The target is a DNA-binding MarR family transcriptional regulator from Hyphomicrobiales.

Target sequence: MENSDKPTLPFQSKAEWPFYWITRVSARYTFEMDRLLKQQGLDVSRWRVLSSLREHGNLSVSEIAEFCILKLNTTTKIVQRMAAEGLVKTRVSPSDARVTEVSLTEAGAEAGLKAAKTASRVFERTFTDISEDDLRRVNQVLEEIFERLA

Starting minibinder: SEEEALSDFILLLAQWEAEEFVKMILKVYADEPAEVRRAEIRKVGDELLDKYEDYLTPENIRKFKELIQSKIDAQ

The predicted pose of the binder on its target:
């Protein structure tokens, strides 16, 4: 009957909470992207690593973990698998033996580009009938929320 | 406490996220053997727990695991 484990919500229904929609939109996007990426021999985790390296160049494993919002040990395992698959190269930093540096191979760069095209198609379909003004307003509100949670 | 309140809030988010993944799994894998759906639900549960467990009390970890197991058992 009484449930002291539930957090207090500021709204009468969960659908009035932005976080209800934020989490479910994120889950749905992640699931769809993962399903499409599997057809290319990838998944969302590998795509995030490839995207980070494409954008920033060479990165340490800890920097990849930060950009991908993943735990360090999880990131290490993903990078090791990607190296075994020929998508990335790793080396121990010459200036600090505790640091592992990661870079794209030619195959990794190609896979990253293909994954980016898939992401672009999903974006275009997702936002097809949503106006530029609505998108701009959504982005403005989400960015403000993000900054307030800093 | 603030720690318990944060854990309750994170549990709510994790449960909403898990339920949405499960809905998608049931839709996409409807024609597969139940063992396939159970395996996919377990995988999502493990990934979400890895994502959130540092922000959850032991009690809320148990509640999350119970939710995942109930979804598996329903297959």
């Amino acid at each position: 009957m009484e449930n002291s484990d539930k957090p207090t919500l500021p709204f009468q229904s969960k659908a009035e909470w932005p976080f209800y929609w934020i989490t479910r939109v994120s889950a749905r996007y992640t699931f769809e992207m993962d399903r499409l990426l599997k057809q290319q021999g990838l998944d969302v985790s590998r795509w995030r690593v490839l995207s980070s390296l494409r954008e920033h160049g060479n990165l340490s494993v800890s920097e990849i973990a930060e950009f991908c919002i993943l735990k360090l040990n999880t990131t290490t395992k993903i990078v090791q698998r990607m190296a075994a698959e020929g998508l990335v190269k790793t080396r121990v930093s010459p200036s600090d033996a505790r640091v592992t540096e990661v870079s794209l191979t030619e195959a990794g760069a190609e896979a990253g580009l293909k994954a980016a095209k898939t992401a672009s198609r999903v974006f275009e379909r997702t936002f097809t009938d949503i106006s530029e003004d609505d998108l701009r307003r959504v982005n403005q509100v989400l960015e403000e929320i993000f900054e307030r949670l800093a | 406490s603030e720690e318990e309140a944060l854990s309750d809030f994170i549990l709510l988010l994790a449960q909403w996220e898990a339920e949405e993944f499960v809905k998608m799994i049931l839709k996409v894998y409807a024609d597969e053997p139940a063992e396939v759906r159970r395996a996919e639900i377990r995988k999502v549960g493990d990934e979400l727990l890895d994502k959130y467990e540092d922000y959850l009390t032991p009690e809320n970890i148990r509640k999350f695991k119970e939710l995942i197991q109930s979804k598996i058992d329903a297959q």

All structures and effects described here come from computation, and none was measured by experiment.

The first step is K23W/V28I. The binder's Lys23 sits near the like charge of target Arg24, and its Val28 rests against target Phe31 and Arg35. Under these replacements, the interface is predicted to become weaker. Trp23 lies against target Arg28 and Ile28 keeps the valine's partners, so the contacts do not explain the loss. The starting design remains the incumbent.

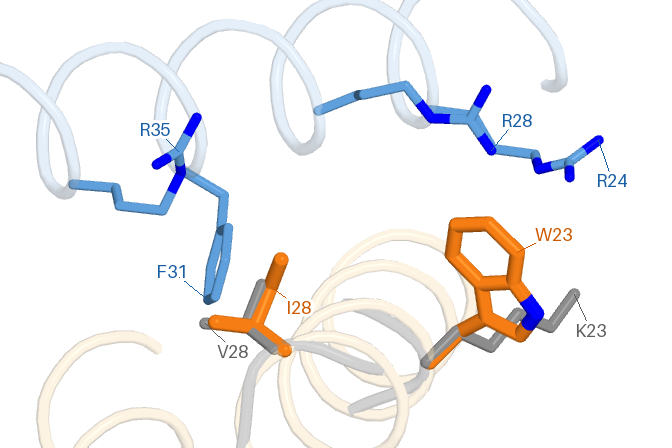
K23W/V28I near target Arg24, Arg28, Phe31 and Arg35, with old side chains gray, new ones orange and target residues blue. In every panel, a dashed line is a polar contact in that particular model; some don't hold up in repeat predictions, and the text doesn't count them.

Next comes F21E/Y29E. In the binder's first helix, Phe21 covers target Ala27, Thr30 and Phe31, while Tyr29, in the following loop, only grazes Phe31. With this pair, predicted binding comes out far weaker than for the incumbent. No reliable bound arrangement emerges, plausibly because carboxylates are costly to bury against a largely nonpolar patch.

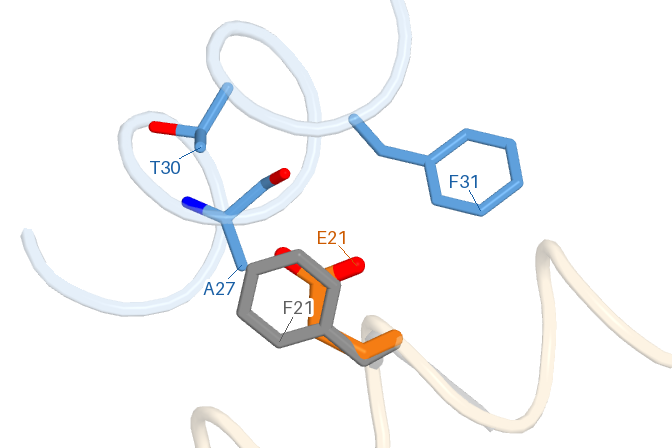
F21E overlaid on the earlier pose, with target Ala27, Thr30 and Phe31.

In D8A/E17Y, the binder gives up Asp8, which touches target Pro7, and Glu17, which brushes target Thr23 and Ala27. Once these replacements are made, it is expected to bind more tightly. Ala8 has no stable partner, but Tyr17 lies across target Thr23, Ser26 and Ala27 and hydrogen-bonds to Thr30. The binder's Tyr29 also settles against target Phe31. A ring with a polar tip seems well suited to these small side chains, though Ala8 may contribute too. This variant becomes the incumbent.

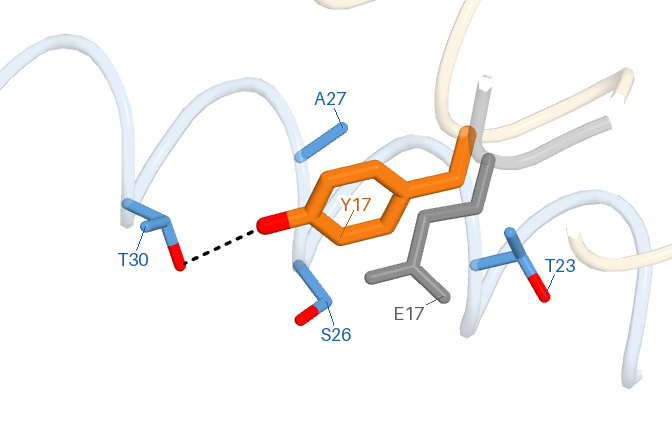
E17Y beside target Thr23, Ser26, Ala27 and Thr30.

W16L/E20W alters neighboring turns of the first helix. The binder's Trp16 now contacts target Lys14, Trp17, Phe19, Tyr20 and Thr23, and its Glu20 lies against target Ala27 while forming salt bridges with Arg24 and Arg28. For this variant, computed affinity falls far below the incumbent's. The model cannot place it with confidence. Leucine offers less surface to the aromatic cluster and tryptophan cannot form salt bridges, so either could be responsible.

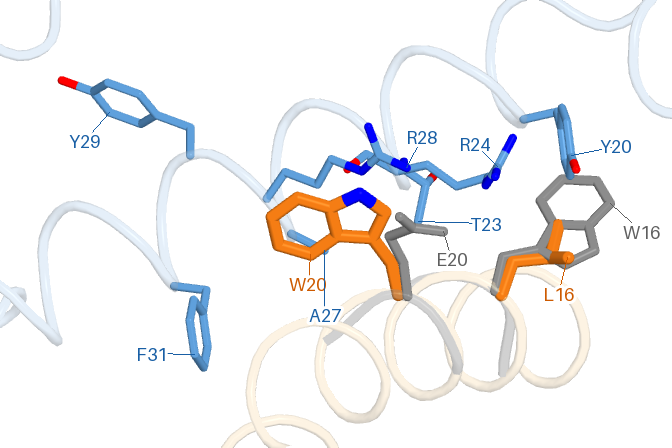
W16L/E20W superposed on the earlier pose, with target Tyr20, Thr23, Arg24, Ala27 and Arg28.

The next step is M24F/K43H. The binder's Met24 nestles against target Arg28 and Phe31. Lys43, on its second helix, pairs with target Asp34 but is also close to Lys38. Under these changes, the modelled interface becomes much weaker, with no dependable pose. A rigid ring may not fit where flexible methionine does, and mostly neutral histidine would likely give up the salt bridge.

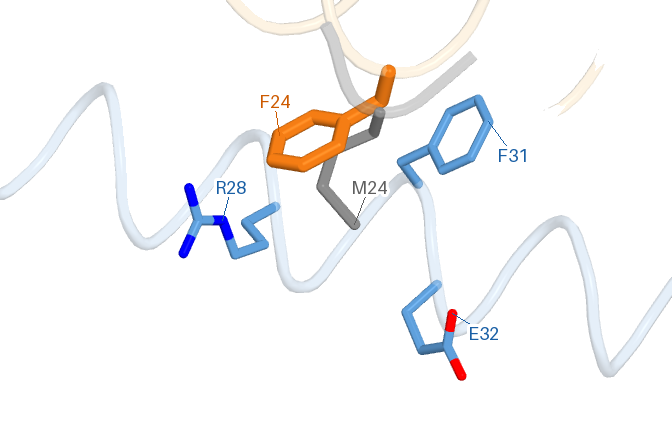
M24F among target Arg28, Phe31 and Glu32.

E20W/V28R replaces the binder glutamate that bridges target Arg24 and Arg28, along with the valine against target Phe31 and Arg35. With it, predicted binding is far weaker than the incumbent's, and the placement is uncertain. Removing a negative charge and adding a positive one probably suits this arginine-rich face poorly.

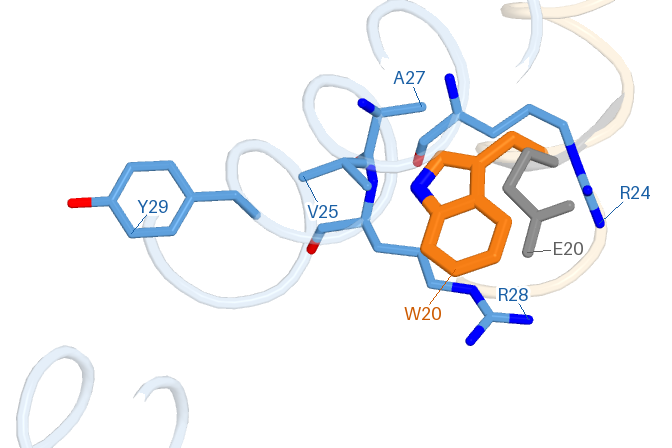
E20W overlaid on the earlier pose, near target Arg24, Ala27 and Arg28.

Y29I/K43R changes the binder's loop tyrosine, which leans on target Phe31, and its lysine near target Asp34 and Lys38. Once both are in place, the binder is expected to hold much more loosely. Ile29 makes no lasting contact, and Arg43 loses the salt bridge while staying near Lys38's positive charge. The binder's Val28 also parts from target Arg35, and its Glu40 no longer pairs with target Lys38, suggesting that this whole end of the interface loosens.

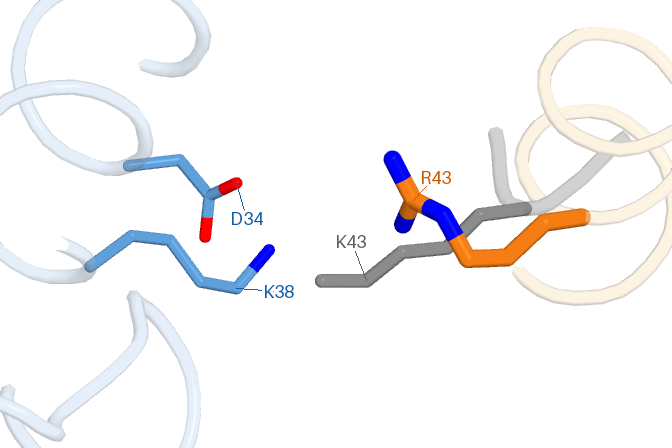
K43R with target Asp34 and Lys38.

E20R/F21P takes out adjacent binder residues: the glutamate paired with target Arg24 and Arg28, and the ring over target Ala27, Thr30 and Phe31. The variant's computed affinity is greatly decreased relative to the incumbent, and no credible complex is found. Arginine would face like charges, and proline, lacking a backbone NH, would probably disrupt the helix.

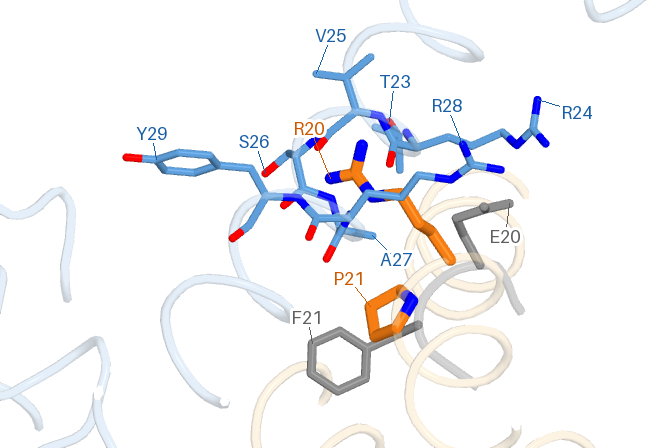
E20R/F21P superposed on the earlier pose, along the target stretch from Thr23 to Tyr29.

E40D/K43P falls in the binder's second helix. Glu40 pairs with target Lys38 and lies near the like charge of Asp34, while Lys43 does the reverse. Under these replacements, the interface is predicted to weaken sharply. The pose is unresolved. A proline within the helix is the likelier culprit, since aspartate only shortens the acid.

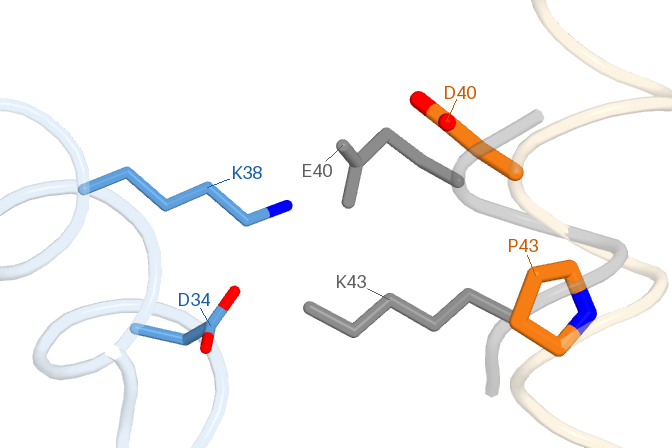
E40D/K43P opposite target Asp34 and Lys38.

In Y17H/I25E, the binder trades the tyrosine hydrogen-bonded to target Thr30 and the isoleucine resting on target Phe31. With these changes, modelled binding comes out far below the incumbent's, without a trustworthy pose. Histidine may be too short to do the tyrosine's job, and glutamate would put a charge against Phe31's nonpolar ring.

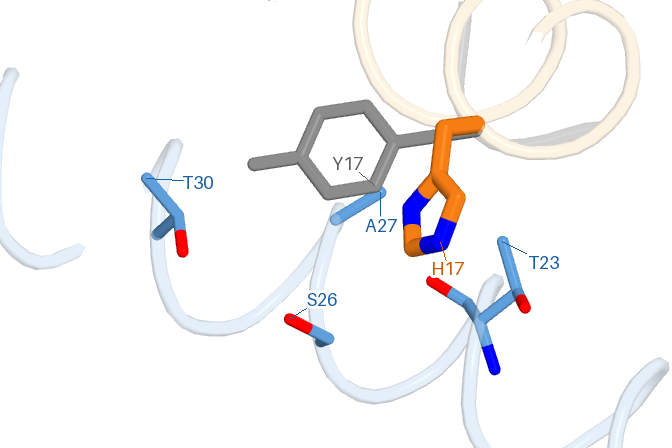
Y17H overlaid on the earlier pose, with target Thr23, Ser26, Ala27 and Thr30.

Y17K/Y29G replaces the binder's tyrosines over target Thr23, Ser26, Ala27 and Thr30 and against target Phe31. Once they are exchanged, the binder is predicted to grip far more loosely. It has no well-defined position on the target, perhaps because neither a flexible, charged lysine nor a glycine supplies a ring's broad surface.

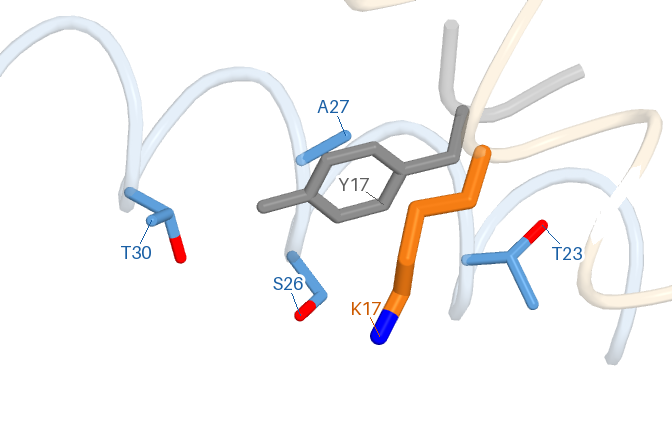
Y17K next to target Thr23, Ser26, Ala27 and Thr30.

Y17M/A30P changes the same binder tyrosine by target Thr30, plus a loop alanine with no regular target partner. For this variant, expected affinity drops far below the incumbent's. Met17 keeps target Thr23 and Ala27 but loses Ser26 and the hydrogen bond, and Pro30 stays unengaged. The binder's Leu13 gains contact with target Thr23, yet its Tyr29 leaves target Phe31 and its Glu40 leaves target Lys38. Nonpolar bulk may be insufficient at position 17, or proline may reshape the loop.

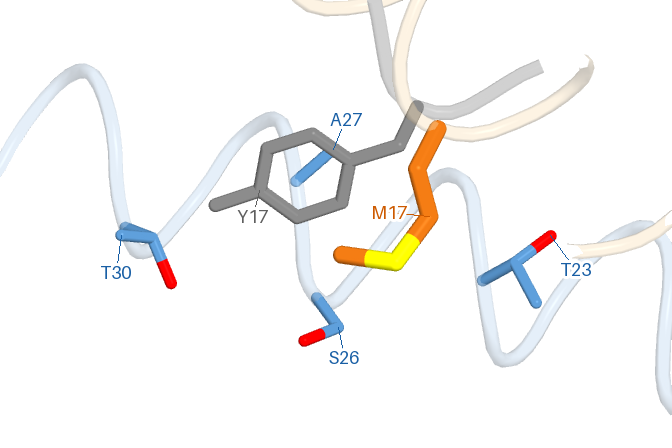
Y17M with target Thr23, Ser26, Ala27 and Thr30.

V28Y/E40D revisits the binder's valine against target Phe31 and Arg35, and its glutamate near target Lys38 and Asp34. Under this pair, the interface is predicted to become stronger. Tyr28 keeps the valine's partners, and Asp40 retains the Lys38 salt bridge without the close approach to Asp34. The binder's Lys43 is no longer near target Lys38, although its Trp16 loses touch with target Lys14. A broader ring and less repulsion could both help, and their shares cannot be separated. This is the new incumbent.

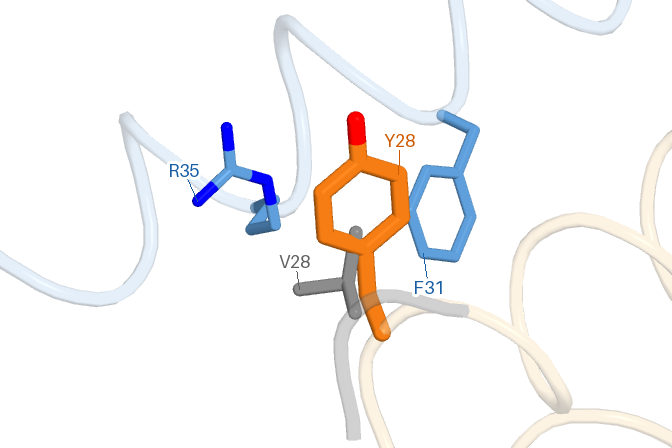
V28Y against target Phe31 and Arg35.

F21Y/Y29G follows. The binder's Phe21 still covers target Ala27, Thr30 and Phe31, and its Tyr29 now touches both Phe31 and Arg35. With these replacements, computed binding is weaker than for the incumbent. Tyr21 preserves the phenylalanine's contacts and the binder's Trp16 regains target Lys14, but Gly29 holds nothing steadily. The missing loop ring is a plausible cause, though the added hydroxyl could also carry a cost.

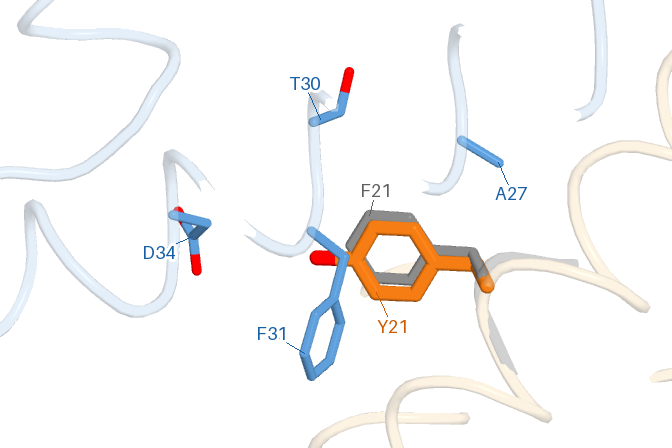
F21Y near target Ala27, Thr30, Phe31 and Asp34.

F9M/E20R alters the binder's Phe9, which meets target Phe19, and its Glu20, between target Arg24 and Arg28. Once these are introduced, the binder is expected to attach much more loosely, and its pose is in doubt. Every variant lacking Glu20 has behaved this way, which points toward the lost salt bridges, although methionine also removes an aromatic pairing.

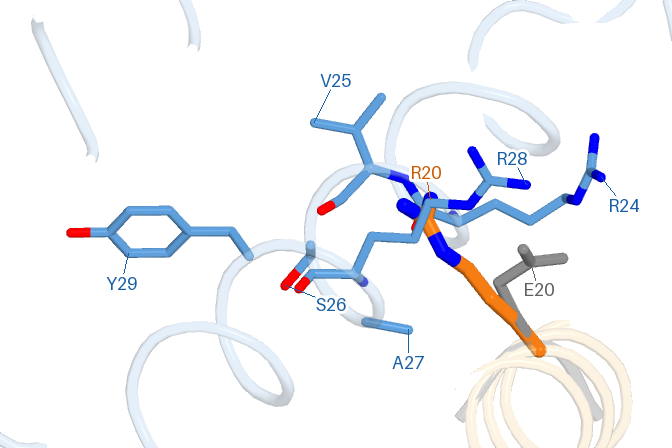
E20R superposed on the earlier pose, near target Arg24, Ala27 and Arg28.

F9S/Y29F changes binder rings at opposite ends of the first helix, one on target Phe19 and the other on target Phe31 and Arg35. The variant's predicted affinity is far lower than the incumbent's, with no convincing complex. Small, polar serine looks like the more drastic replacement, but a role for the tyrosine's hydroxyl cannot be excluded.

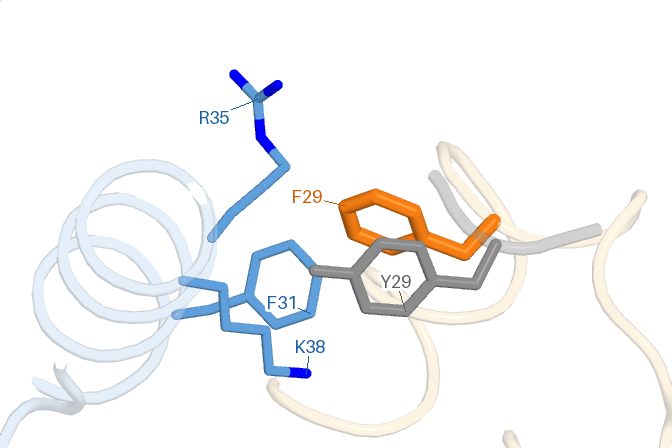
Y29F overlaid on the earlier pose, with target Phe31, Arg35 and Lys38.

In L13I/E20Y, the binder's leucine only skims target Phe19 and Thr23, while its glutamate pairs with target Arg24 and Arg28. Under these replacements, the modelled interface becomes far weaker and cannot be reliably positioned. Like tryptophan, tyrosine seems unable to stand in for the negative charge, though isoleucine's branching may also matter.

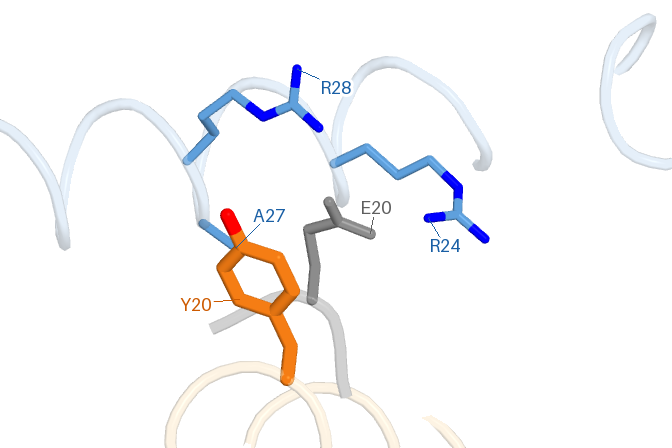
E20Y among target Arg24, Ala27 and Arg28.

Y17E/F21R replaces the binder's neighboring rings, which together span target Thr23, Ser26, Ala27, Thr30 and Phe31. With this pair, predicted binding comes out far weaker than for the incumbent. Glu17 makes only glancing contact with target Ala27, and Arg21 keeps Ala27 alone. The binder's Leu13 moves against target Thr23, but that apparently cannot offset the lost aromatic cover and hydrogen bond.

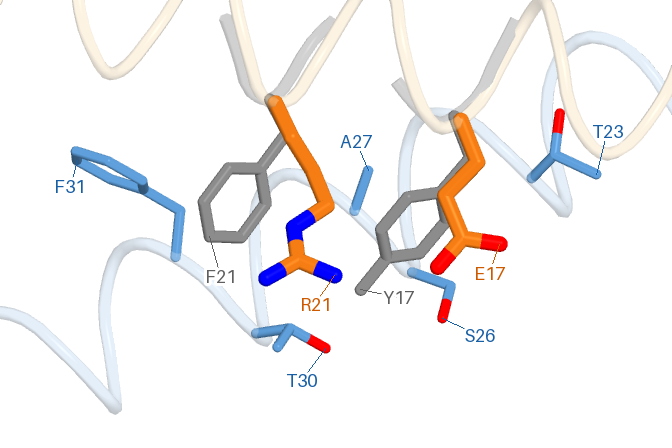
Y17E/F21R facing target Thr23, Ser26, Ala27, Thr30 and Phe31.

The best design overall carries D8A/E17Y/V28Y/E40D. It has a confidently modelled interface and is predicted to bind far better than the starting design.

Final sequence: SEEEALSAFILLLAQWYAEEFVKMILKYYADEPAEVRRADIRKVGDELLDKYEDYLTPENIRKFKELIQSKIDAQ

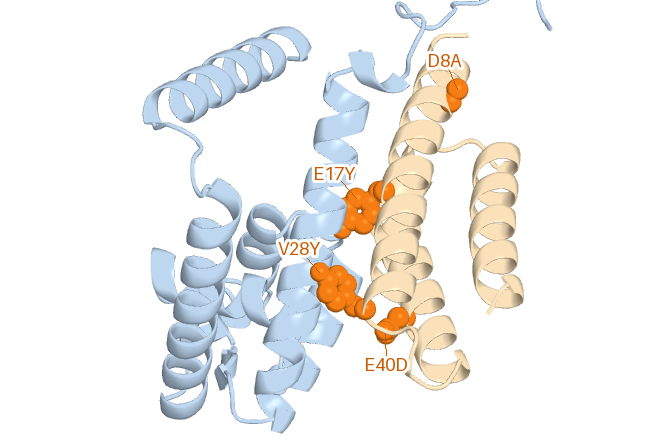
The final complex, with the target pale blue, the binder pale orange and side chains that differ from the start as orange spheres.

The predictions favor a binder helix that presents aromatic and nonpolar side chains around a well-placed acid. Its Phe9 and Trp16 meet the target's aromatic cluster of Trp17, Phe19 and Tyr20. Binder position 17 favors tyrosine, covering target Thr23, Ser26 and Ala27 and hydrogen-bonding to Thr30, and position 20 favors glutamate, pairing with target Arg24 and Arg28. The binder's Phe21, Met24, Ile25, Tyr28 and Tyr29 surround target Phe31, with the tyrosines also reaching Arg35.

On the binder's second helix, Asp40 pairs with target Lys38. Its Asp50 hydrogen-bonds to target Thr74, and its Glu53 and Asp54 pair with target Lys71, though these last positions were never varied.

The predictions disfavor losing the acid at binder position 20, placing charges against target Phe31, stripping away the interface rings, and putting proline in the helices or the loop between them. Because replacements always came in pairs, these preferences are inferences, best supported where several variants agree, as at positions 17 and 20.